The starting design is a 121-residue nanobody against a YCII-related domain-containing protein from Pseudocercospora.

Target: MSESNTWLVQVTANPEKYDVIRTHGKAHLEYNKSLVDSGILILGGPTLVRQPDPNAGKGLEVAGYFAVLRVETEHQARKAISENPFSQHGLWDYESAFVAPFRCTMSSGGN

Starting nanobody: QVQLQESGGGLVQAGGSLRLSCAASRSLNTFLAINWYRQPPGMQRELVATIYARGTTKYADSVKGRFTISRDRARNTVYLQMNSLKPEDTGVYYCNAFQADFGSGDFDDYWGQGTQVTVSS

Here is the predicted structure of the unmutated complex.
Amino acid sequence: MSESNTWLVQVTANPEKYDVIRTHGKAHLEYNKSLVDSGILILGGPTLVRQPDPNAGKGLEVAGYFAVLRVETEHQARKAISENPFSQHGLWDYESAFVAPFRCTMSSGGN
Amino acid sequence: QVQLQESGGGLVQAGGSLRLSCAASRSLNTFLAINWYRQPPGMQRELVATIYARGTTKYADSVKGRFTISRDRARNTVYLQMNSLKPEDTGVYYCNAFQADFGSGDFDDYWGQGTQVTVSS
């Protein structure tokens, strides 16, 4: 029985396009939720300029995005990131995305 | 709540310099971008300069080479150094900070009260 294909995806943010977060941030979250609900998005979130200061507030200094996707092909992985609202509006540099086949062989177990 | 307080405005002759300050009530590490806007008399507010979390800066064409935005994270303060001032730089200057909270889905702008800059000929 074959295992499902998974892909590691990493994109950087275009620093001149951070206004896209103001206008499309909720759509971005909804898109990612739809991918979680469909079993495509296993793990994802923004990559950061620095670790947050717990006393600074809840804002994140976004530098890009990281995800693990369950899709059959690299083309499908690239399509999933390209269709993100942040990619559609120029915040994610999806054309330069790092995309690689991936297998999770270790993770911490929670109780 | 985040509070922003501008200072350093005033009356200056053309060709002079001013340095504006924007003091934040919390660490600047929560903001993805910090901006200076200005509103000339009878006109719409316009973006003047931006400093992003990564340190990249952006300027309106009308101020390039004359204005410099900078940030002091230790003092929670952002500056706008304004050199070679012209009468058309006259207006109320506003500090704005953008916070992106991906946990709650809140993407908020915080605004200062503004500081008046008047450049006489």

Residues are numbered sequentially along each chain, not by an antibody scheme. Every structure here is computed, and every verdict on binding comes from calculation, not experiment.

The nanobody's CDR3 lies against a helical part of the target. Its F98 packs on target I21 and R22, F102 on I21, H28, V62 and F86, and F107 on I21, G25 and L29, while D109 forms a salt bridge with R22. In CDR1, S27 and T30 rest on target loop residue A56, and L32 meets Y18, E61 and V62. CDR2 places Y52 against target P15 and Y18, and framework R73 pairs with target E61 despite lying near the like-charged R50.

## Variant 1: Q99 and F102

Q99->S/F102->I, both in CDR3, is a predicted loss against the starting design. The shorter S99 only grazes target G59, where glutamine packs. I102 keeps target I21, V62 and F86 and adds P46 and W92, but gives up H28. Elsewhere CDR2 gains contacts, while binder T30 loses its hydrogen bond to the target G59 backbone. A branched side chain may fill this hydrophobic site less well than a ring, though either change could be responsible.

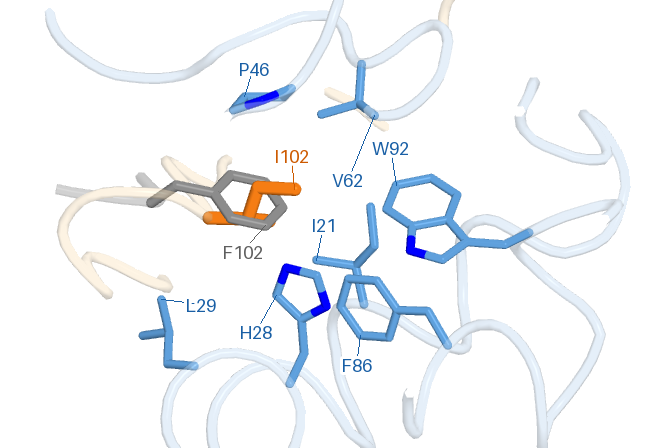
F102->I among target I21, H28, P46, V62, F86 and W92, with the old side chain gray, the new one orange and target residues blue. Here and below, any dashes link polar atoms that lie close in one sampled model; some don't hold up in repeat predictions, and the text doesn't count them.

## Variant 2: T30 and Q99

With T30->I/Q99->K, the modelled interface deteriorates sharply, and no reliable pose emerges. Both original residues contact the target loop around G59. Isoleucine lacks threonine's hydroxyl, and lysine brings positive charge near target K58. Either could hurt, but there are no dependable new contacts to check.

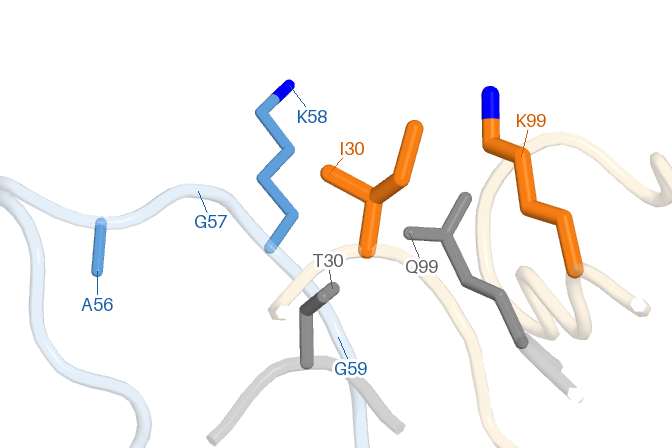
T30->I/Q99->K beside target A56, G57, K58 and G59.

## Variant 3: D101 and G103

D101->F/G103->D in CDR3 outperforms the starting design in silico. D101 packs on target K58 alone, whereas F101 covers G59 too, plausibly because a flat ring suits a lysine's aliphatic stem and an exposed glycine. G103 has no steady contact, and D103 brings a negative charge just within reach of target K58 and L29. The binder's own K58 also gains a salt bridge to target E16. The credit cannot be divided, and the pair becomes the working design.

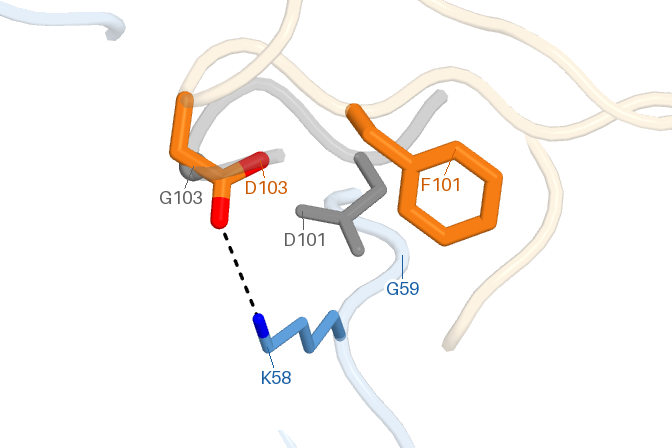
D101->F/G103->D next to target K58 and G59.

## Variant 4: T30

T30->I on its own is predicted to be harmful. This CDR1 position packs on target A56 and G59 with either side chain, but binder F101 loses its contact with G59. The larger, nonpolar isoleucine may sit less comfortably against a loop with exposed backbone groups. Threonine stays.

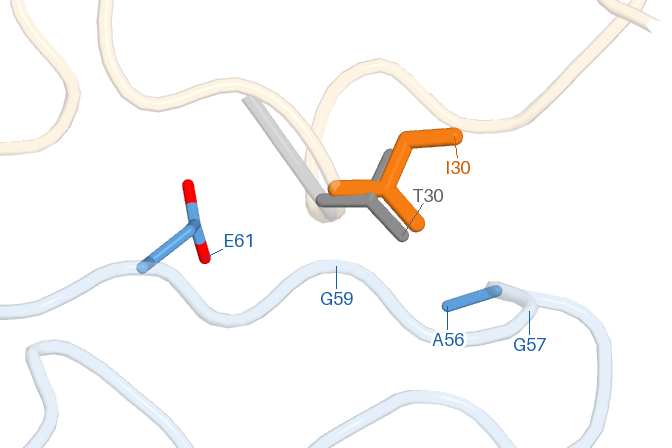
T30->I near target A56, G57, G59 and E61.

## Variant 5: Y52

Y52->H in CDR2 is predicted to be harmless, with no advantage either. Tyrosine packs on target P15, E16 and Y18. Histidine keeps P15 and Y18 and hydrogen-bonds to the P15 backbone, which may offset the lost E16 packing. A smaller polar ring seems acceptable here, but the working design keeps tyrosine.

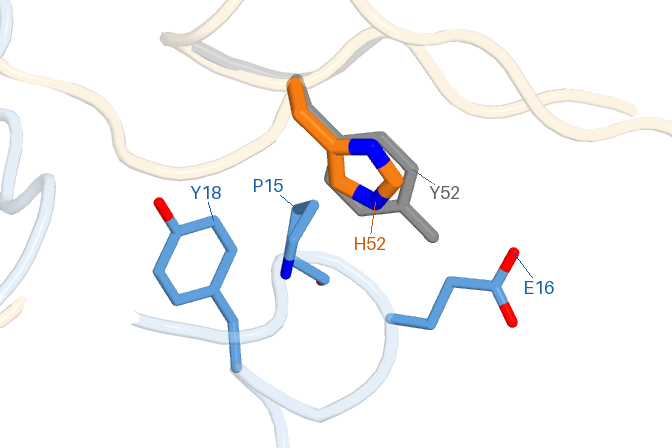
Y52->H against target P15, E16 and Y18.

## Variant 6: L32 and F107

L32->H/F107->I gives a large predicted loss and leaves the model without a trustworthy placement. In the working design, CDR1's L32 sits against target Y18, E61 and V62, and CDR3's F107 lies on R22. Histidine adds polarity to a largely hydrophobic contact, while isoleucine removes a ring that suits arginine. Which matters more is unresolved.

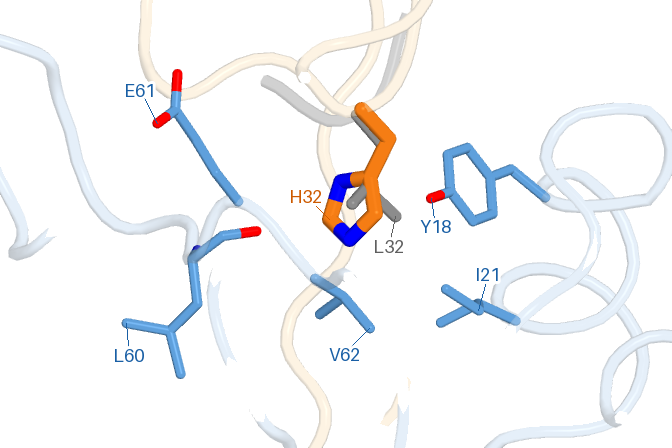
L32->H among target Y18, I21, L60, E61 and V62.

## Variant 7: F98 and G105

F98->L/G105->L underperforms badly in silico, with no convincing bound arrangement. Binder F98 spans target Y18, I21 and R22, a helical surface that leucine may cover less fully. G105 only brushes target G25, K26 and L29, but a side chain there could crowd the helix or restrict how CDR3 turns.

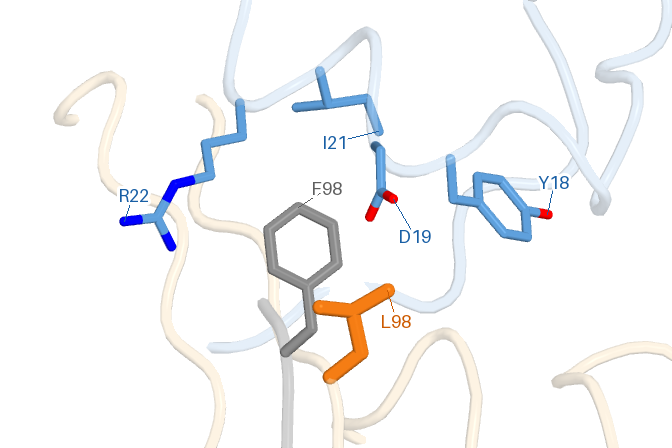
F98->L beside target Y18, D19, I21 and R22.

## Variant 8: F98 and G105 again

F98->Y/G105->L is also predicted to be very harmful, and again the pose is uncertain. This time position 98 keeps an aromatic ring for target Y18, I21 and R22. Suspicion therefore falls on the shared G105->L, although it is never tested alone and the added hydroxyl could be a problem too.

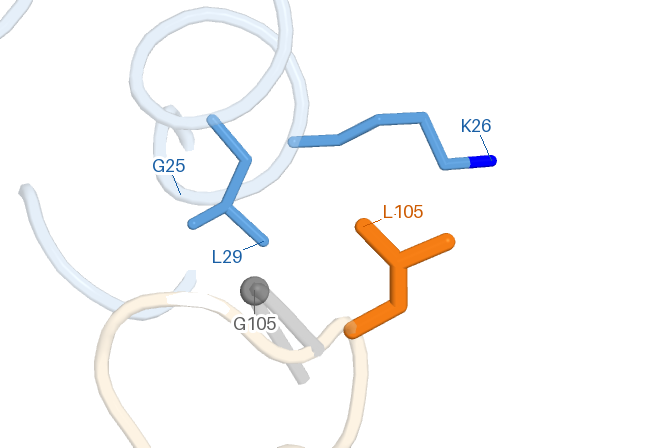
G105->L facing target G25, K26 and L29.

## Variant 9: S27

The modelled interface deteriorates with S27->R in CDR1. In the working design, S27 hydrogen-bonds to target D53. Arginine packs on that aspartate and forms a salt bridge with it, so the contacts alone don't explain the result. Perhaps an exposed ion pair fails to repay the cost of ordering a long, flexible side chain.

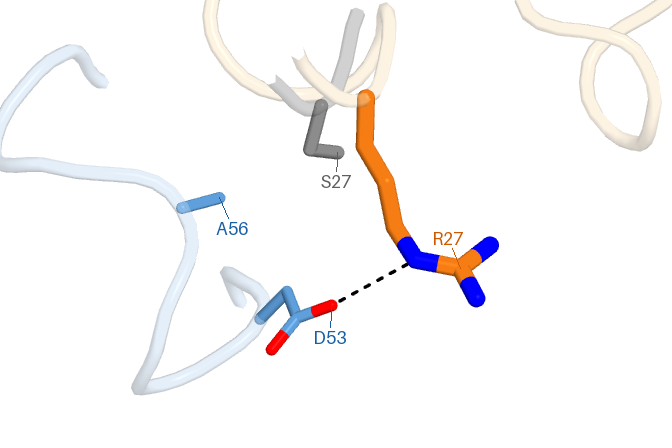
S27->R near target D53 and A56.

## Variant 10: T30 and D103

T30->I/D103->Y brings a steep predicted loss, and the model cannot settle on a pose. T30->I, against target A56 and G59, is already unfavorable alone. The deeper drop suggests that tyrosine at 103 adds to the damage, perhaps by putting bulk in place of a negative charge near target K58.

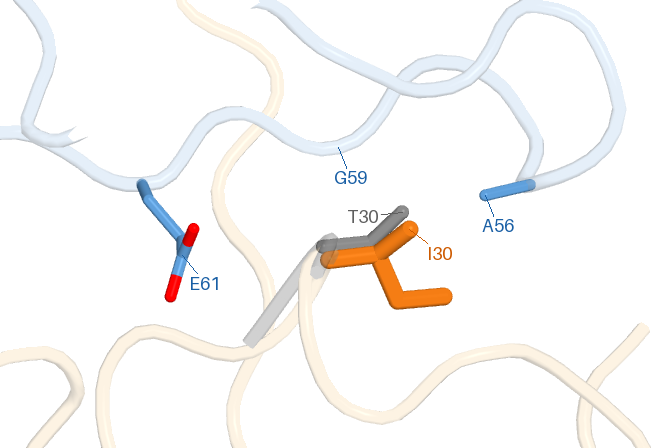
T30->I alongside target A56, G59 and E61.

## Variant 11: L28 and N29

L28->N/N29->L leaves the modelled interface about level with the working design. Binder N29 packs on target R50 and D53 and hydrogen-bonds to D53, whereas leucine there only skims A56 and E61. However, the new N28 takes up packing on D53, and binder T30 gains contacts with target G59, L60 and E61. CDR1 appears to compensate by shifting, and the swap is not kept.

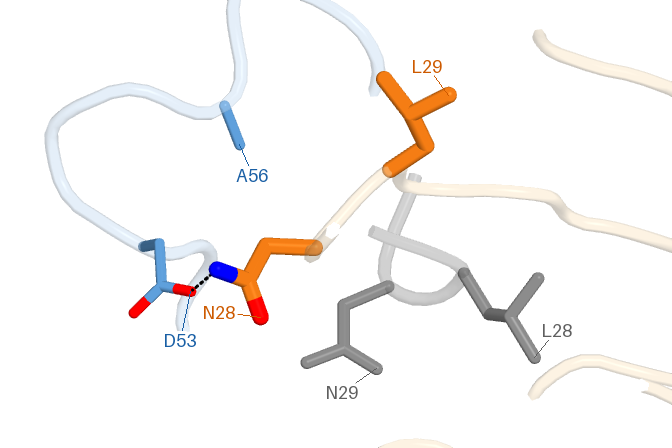
L28->N/N29->L near target D53 and A56, with the old binder laid onto the new pose.

## Variant 12: D108

D108->E in CDR3 yields a predicted gain and joins the working design. Neither residue makes steady contact with the target, so direct contacts offer no explanation. Binder T30 and S104 gain hydrogen bonds to target G59 and K26 respectively, while the bridge from binder K58 to target E16 disappears. The longer side chain may act indirectly, through the shape of CDR3.

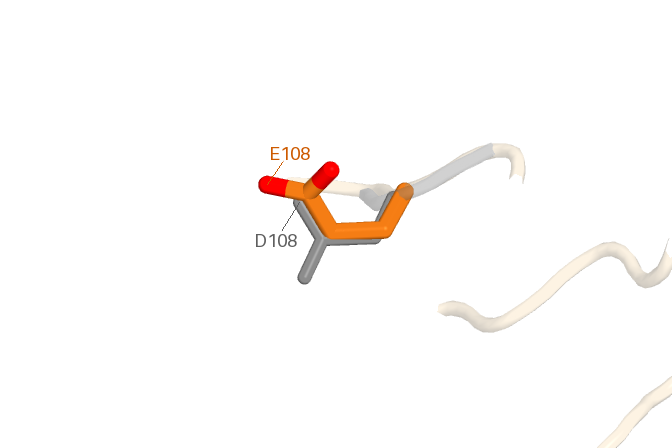
D108->E, with no target residue close enough to be drawn.

## Variant 13: R54 and F101

R54->F/F101->D falls far behind the working design in silico. In CDR2, R54 hardly reaches target V49 and A63, while F54 packs on both and on P15 and Y18. Returning to D101 keeps target K58 but loses G59, and binder S27 and N29 lose their hydrogen bonds to target D53. The new ring may displace the binder, or the loss of F101 may dominate. Either way, extra local packing does not guarantee a better prediction.

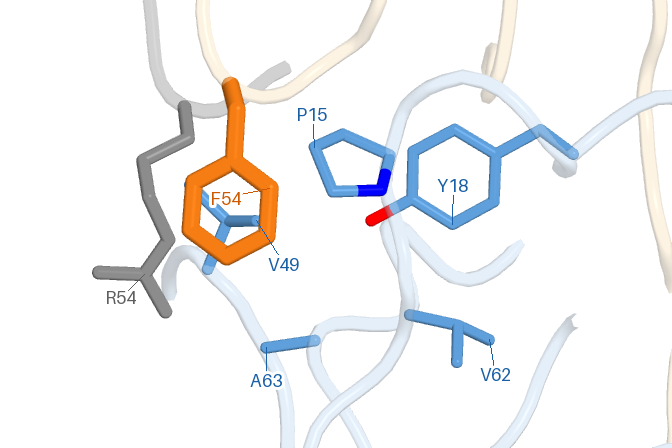
R54->F among target P15, Y18, V49, V62 and A63.

## Variant 14: S27 and F102

S27->G/F102->Y is predicted to be harmful. Glycine gives up serine's packing and hydrogen bond with target D53. F102 by now contacts target I21, H28, P46, V62, F86 and W92, and tyrosine loses H28 and W92. Its hydroxyl may be awkward in such hydrophobic surroundings, but the two changes are not separated.

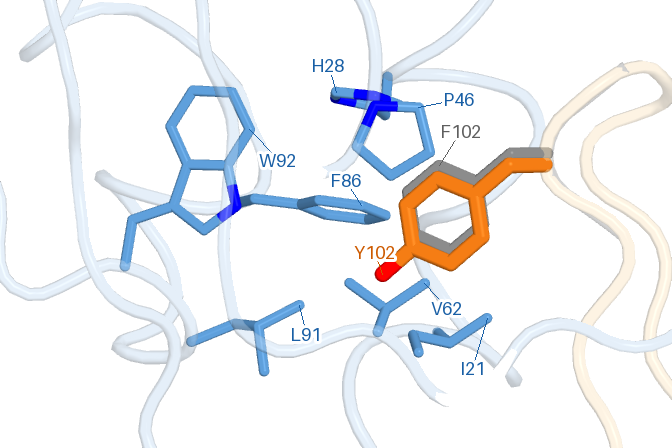
F102->Y surrounded by target I21, H28, P46, V62, F86, L91 and W92.

## Variant 15: R54 and G105

For R54->D/G105->H, the predicted loss is large and no credible pose remains. Aspartate reverses the charge at a position bordering the nonpolar target V49 and A63. Histidine, like leucine earlier, adds bulk where glycine skirts target G25, K26 and L29. That fits a need for glycine at 105 without clearing R54->D of blame.

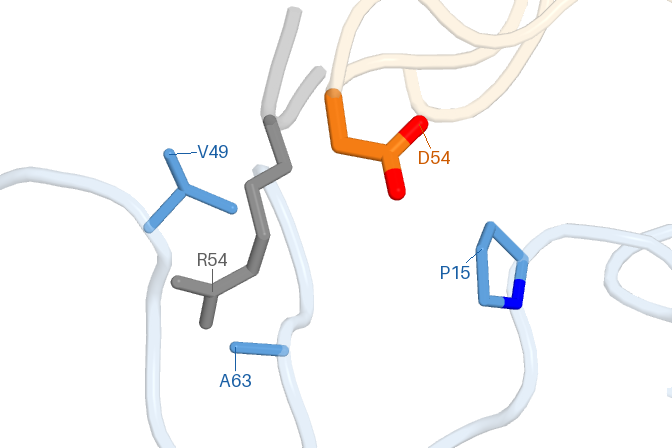
R54->D near target P15, V49 and A63.

## Variant 16: R54 and T56

The modelled interface improves with R54->N/T56->S, and both CDR2 changes are carried forward. N54 lightly touches target P15 and V49, much as arginine does V49 and A63. S56 just reaches P15, where threonine has no steady contact. Such faint contacts explain little, though smaller, neutral side chains may simply fit this edge more easily.

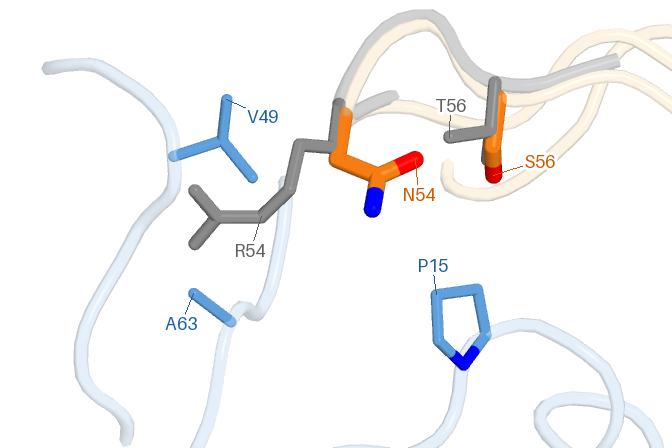
R54->N/T56->S beside target P15, V49 and A63.

## Variant 17: Y52

Y52->I underperforms the working design in silico. Isoleucine retains target Y18 but loses P15 and E16, and a backbone hydrogen bond gained between binder A100 and target L60 does not make up the difference. Since histidine is tolerated here, the position seems to want a ring that reaches P15, not just hydrophobic bulk.

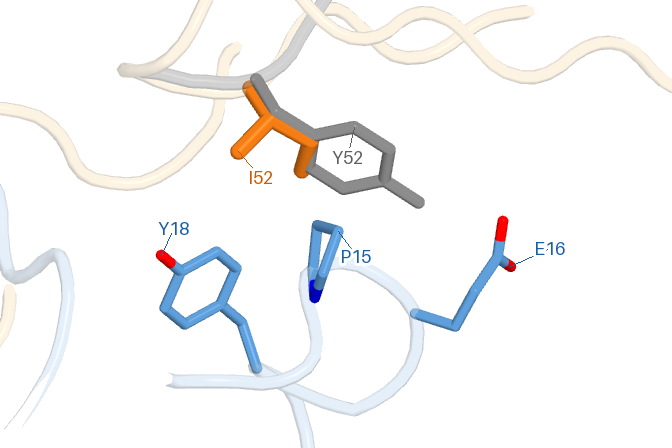
Y52->I next to target P15, E16 and Y18.

## Variant 18: F102 and D103

F102->R/D103->E produces a heavy predicted loss. R102 makes no steady contact, abandoning the whole site around target I21, V62, F86 and W92. E103 packs on target H28 and Y65 in place of the salt bridge that D103 now makes with K58, and CDR1 loses hydrogen bonds to target D53. A charge at the hydrophobic site is the likeliest cause, though it is not isolated.

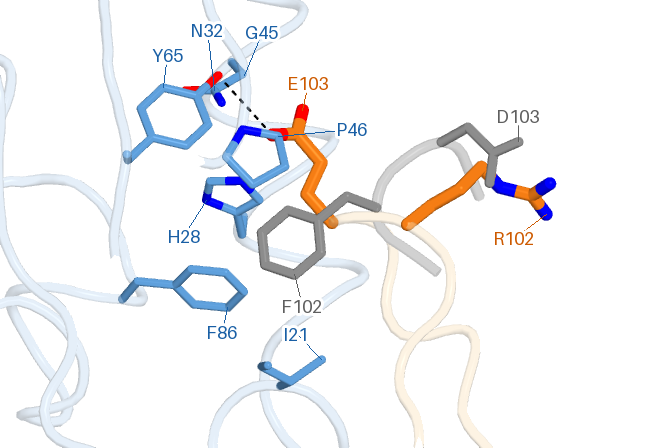
F102->R/D103->E with target I21, H28, N32, G45, P46, Y65 and F86.

## The resulting design

The best design overall is variant 16, which carries R54->N/T56->S/D101->F/G103->D/D108->E. It far outperforms the start in silico, and its interface is modelled with confidence.

Final nanobody: QVQLQESGGGLVQAGGSLRLSCAASRSLNTFLAINWYRQPPGMQRELVATIYANGSTKYADSVKGRFTISRDRARNTVYLQMNSLKPEDTGVYYCNAFQAFFDSGDFEDYWGQGTQVTVSS

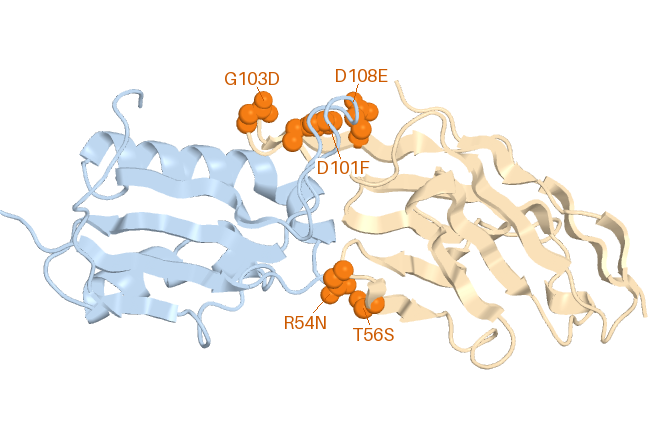
The whole final complex, with the target pale blue, the binder pale orange and side chains that differ from the start as orange spheres.

## What this target wants

The predictions favor an aromatic CDR3: F102 in the hydrophobic site formed by target I21, H28, P46, V62, F86 and W92, F98 across Y18, I21 and R22, F101 over K58 and G59, and F107 on R22. Acidic residues surround these rings, with binder D103, D106 and D109 pairing with target K58, K26 and R22 respectively. Glutamate is preferred at 108, despite making no steady contact.

Outside CDR3, the models favor small polar S27 and T30 against the target's D53 to G59 loop, hydrophobic L32 against Y18 and V62, and a ring at 52 against P15. Small neutral residues suit 54 and 56 as a pair, and framework R73 keeps its bridge to target E61.

Single changes argue against arginine at 27 and isoleucine at 30 or 52. Paired changes, which are weaker evidence, argue against replacing F102 or putting bulk at G105. Neither an added salt bridge nor broader packing is enough by itself to secure a predicted gain.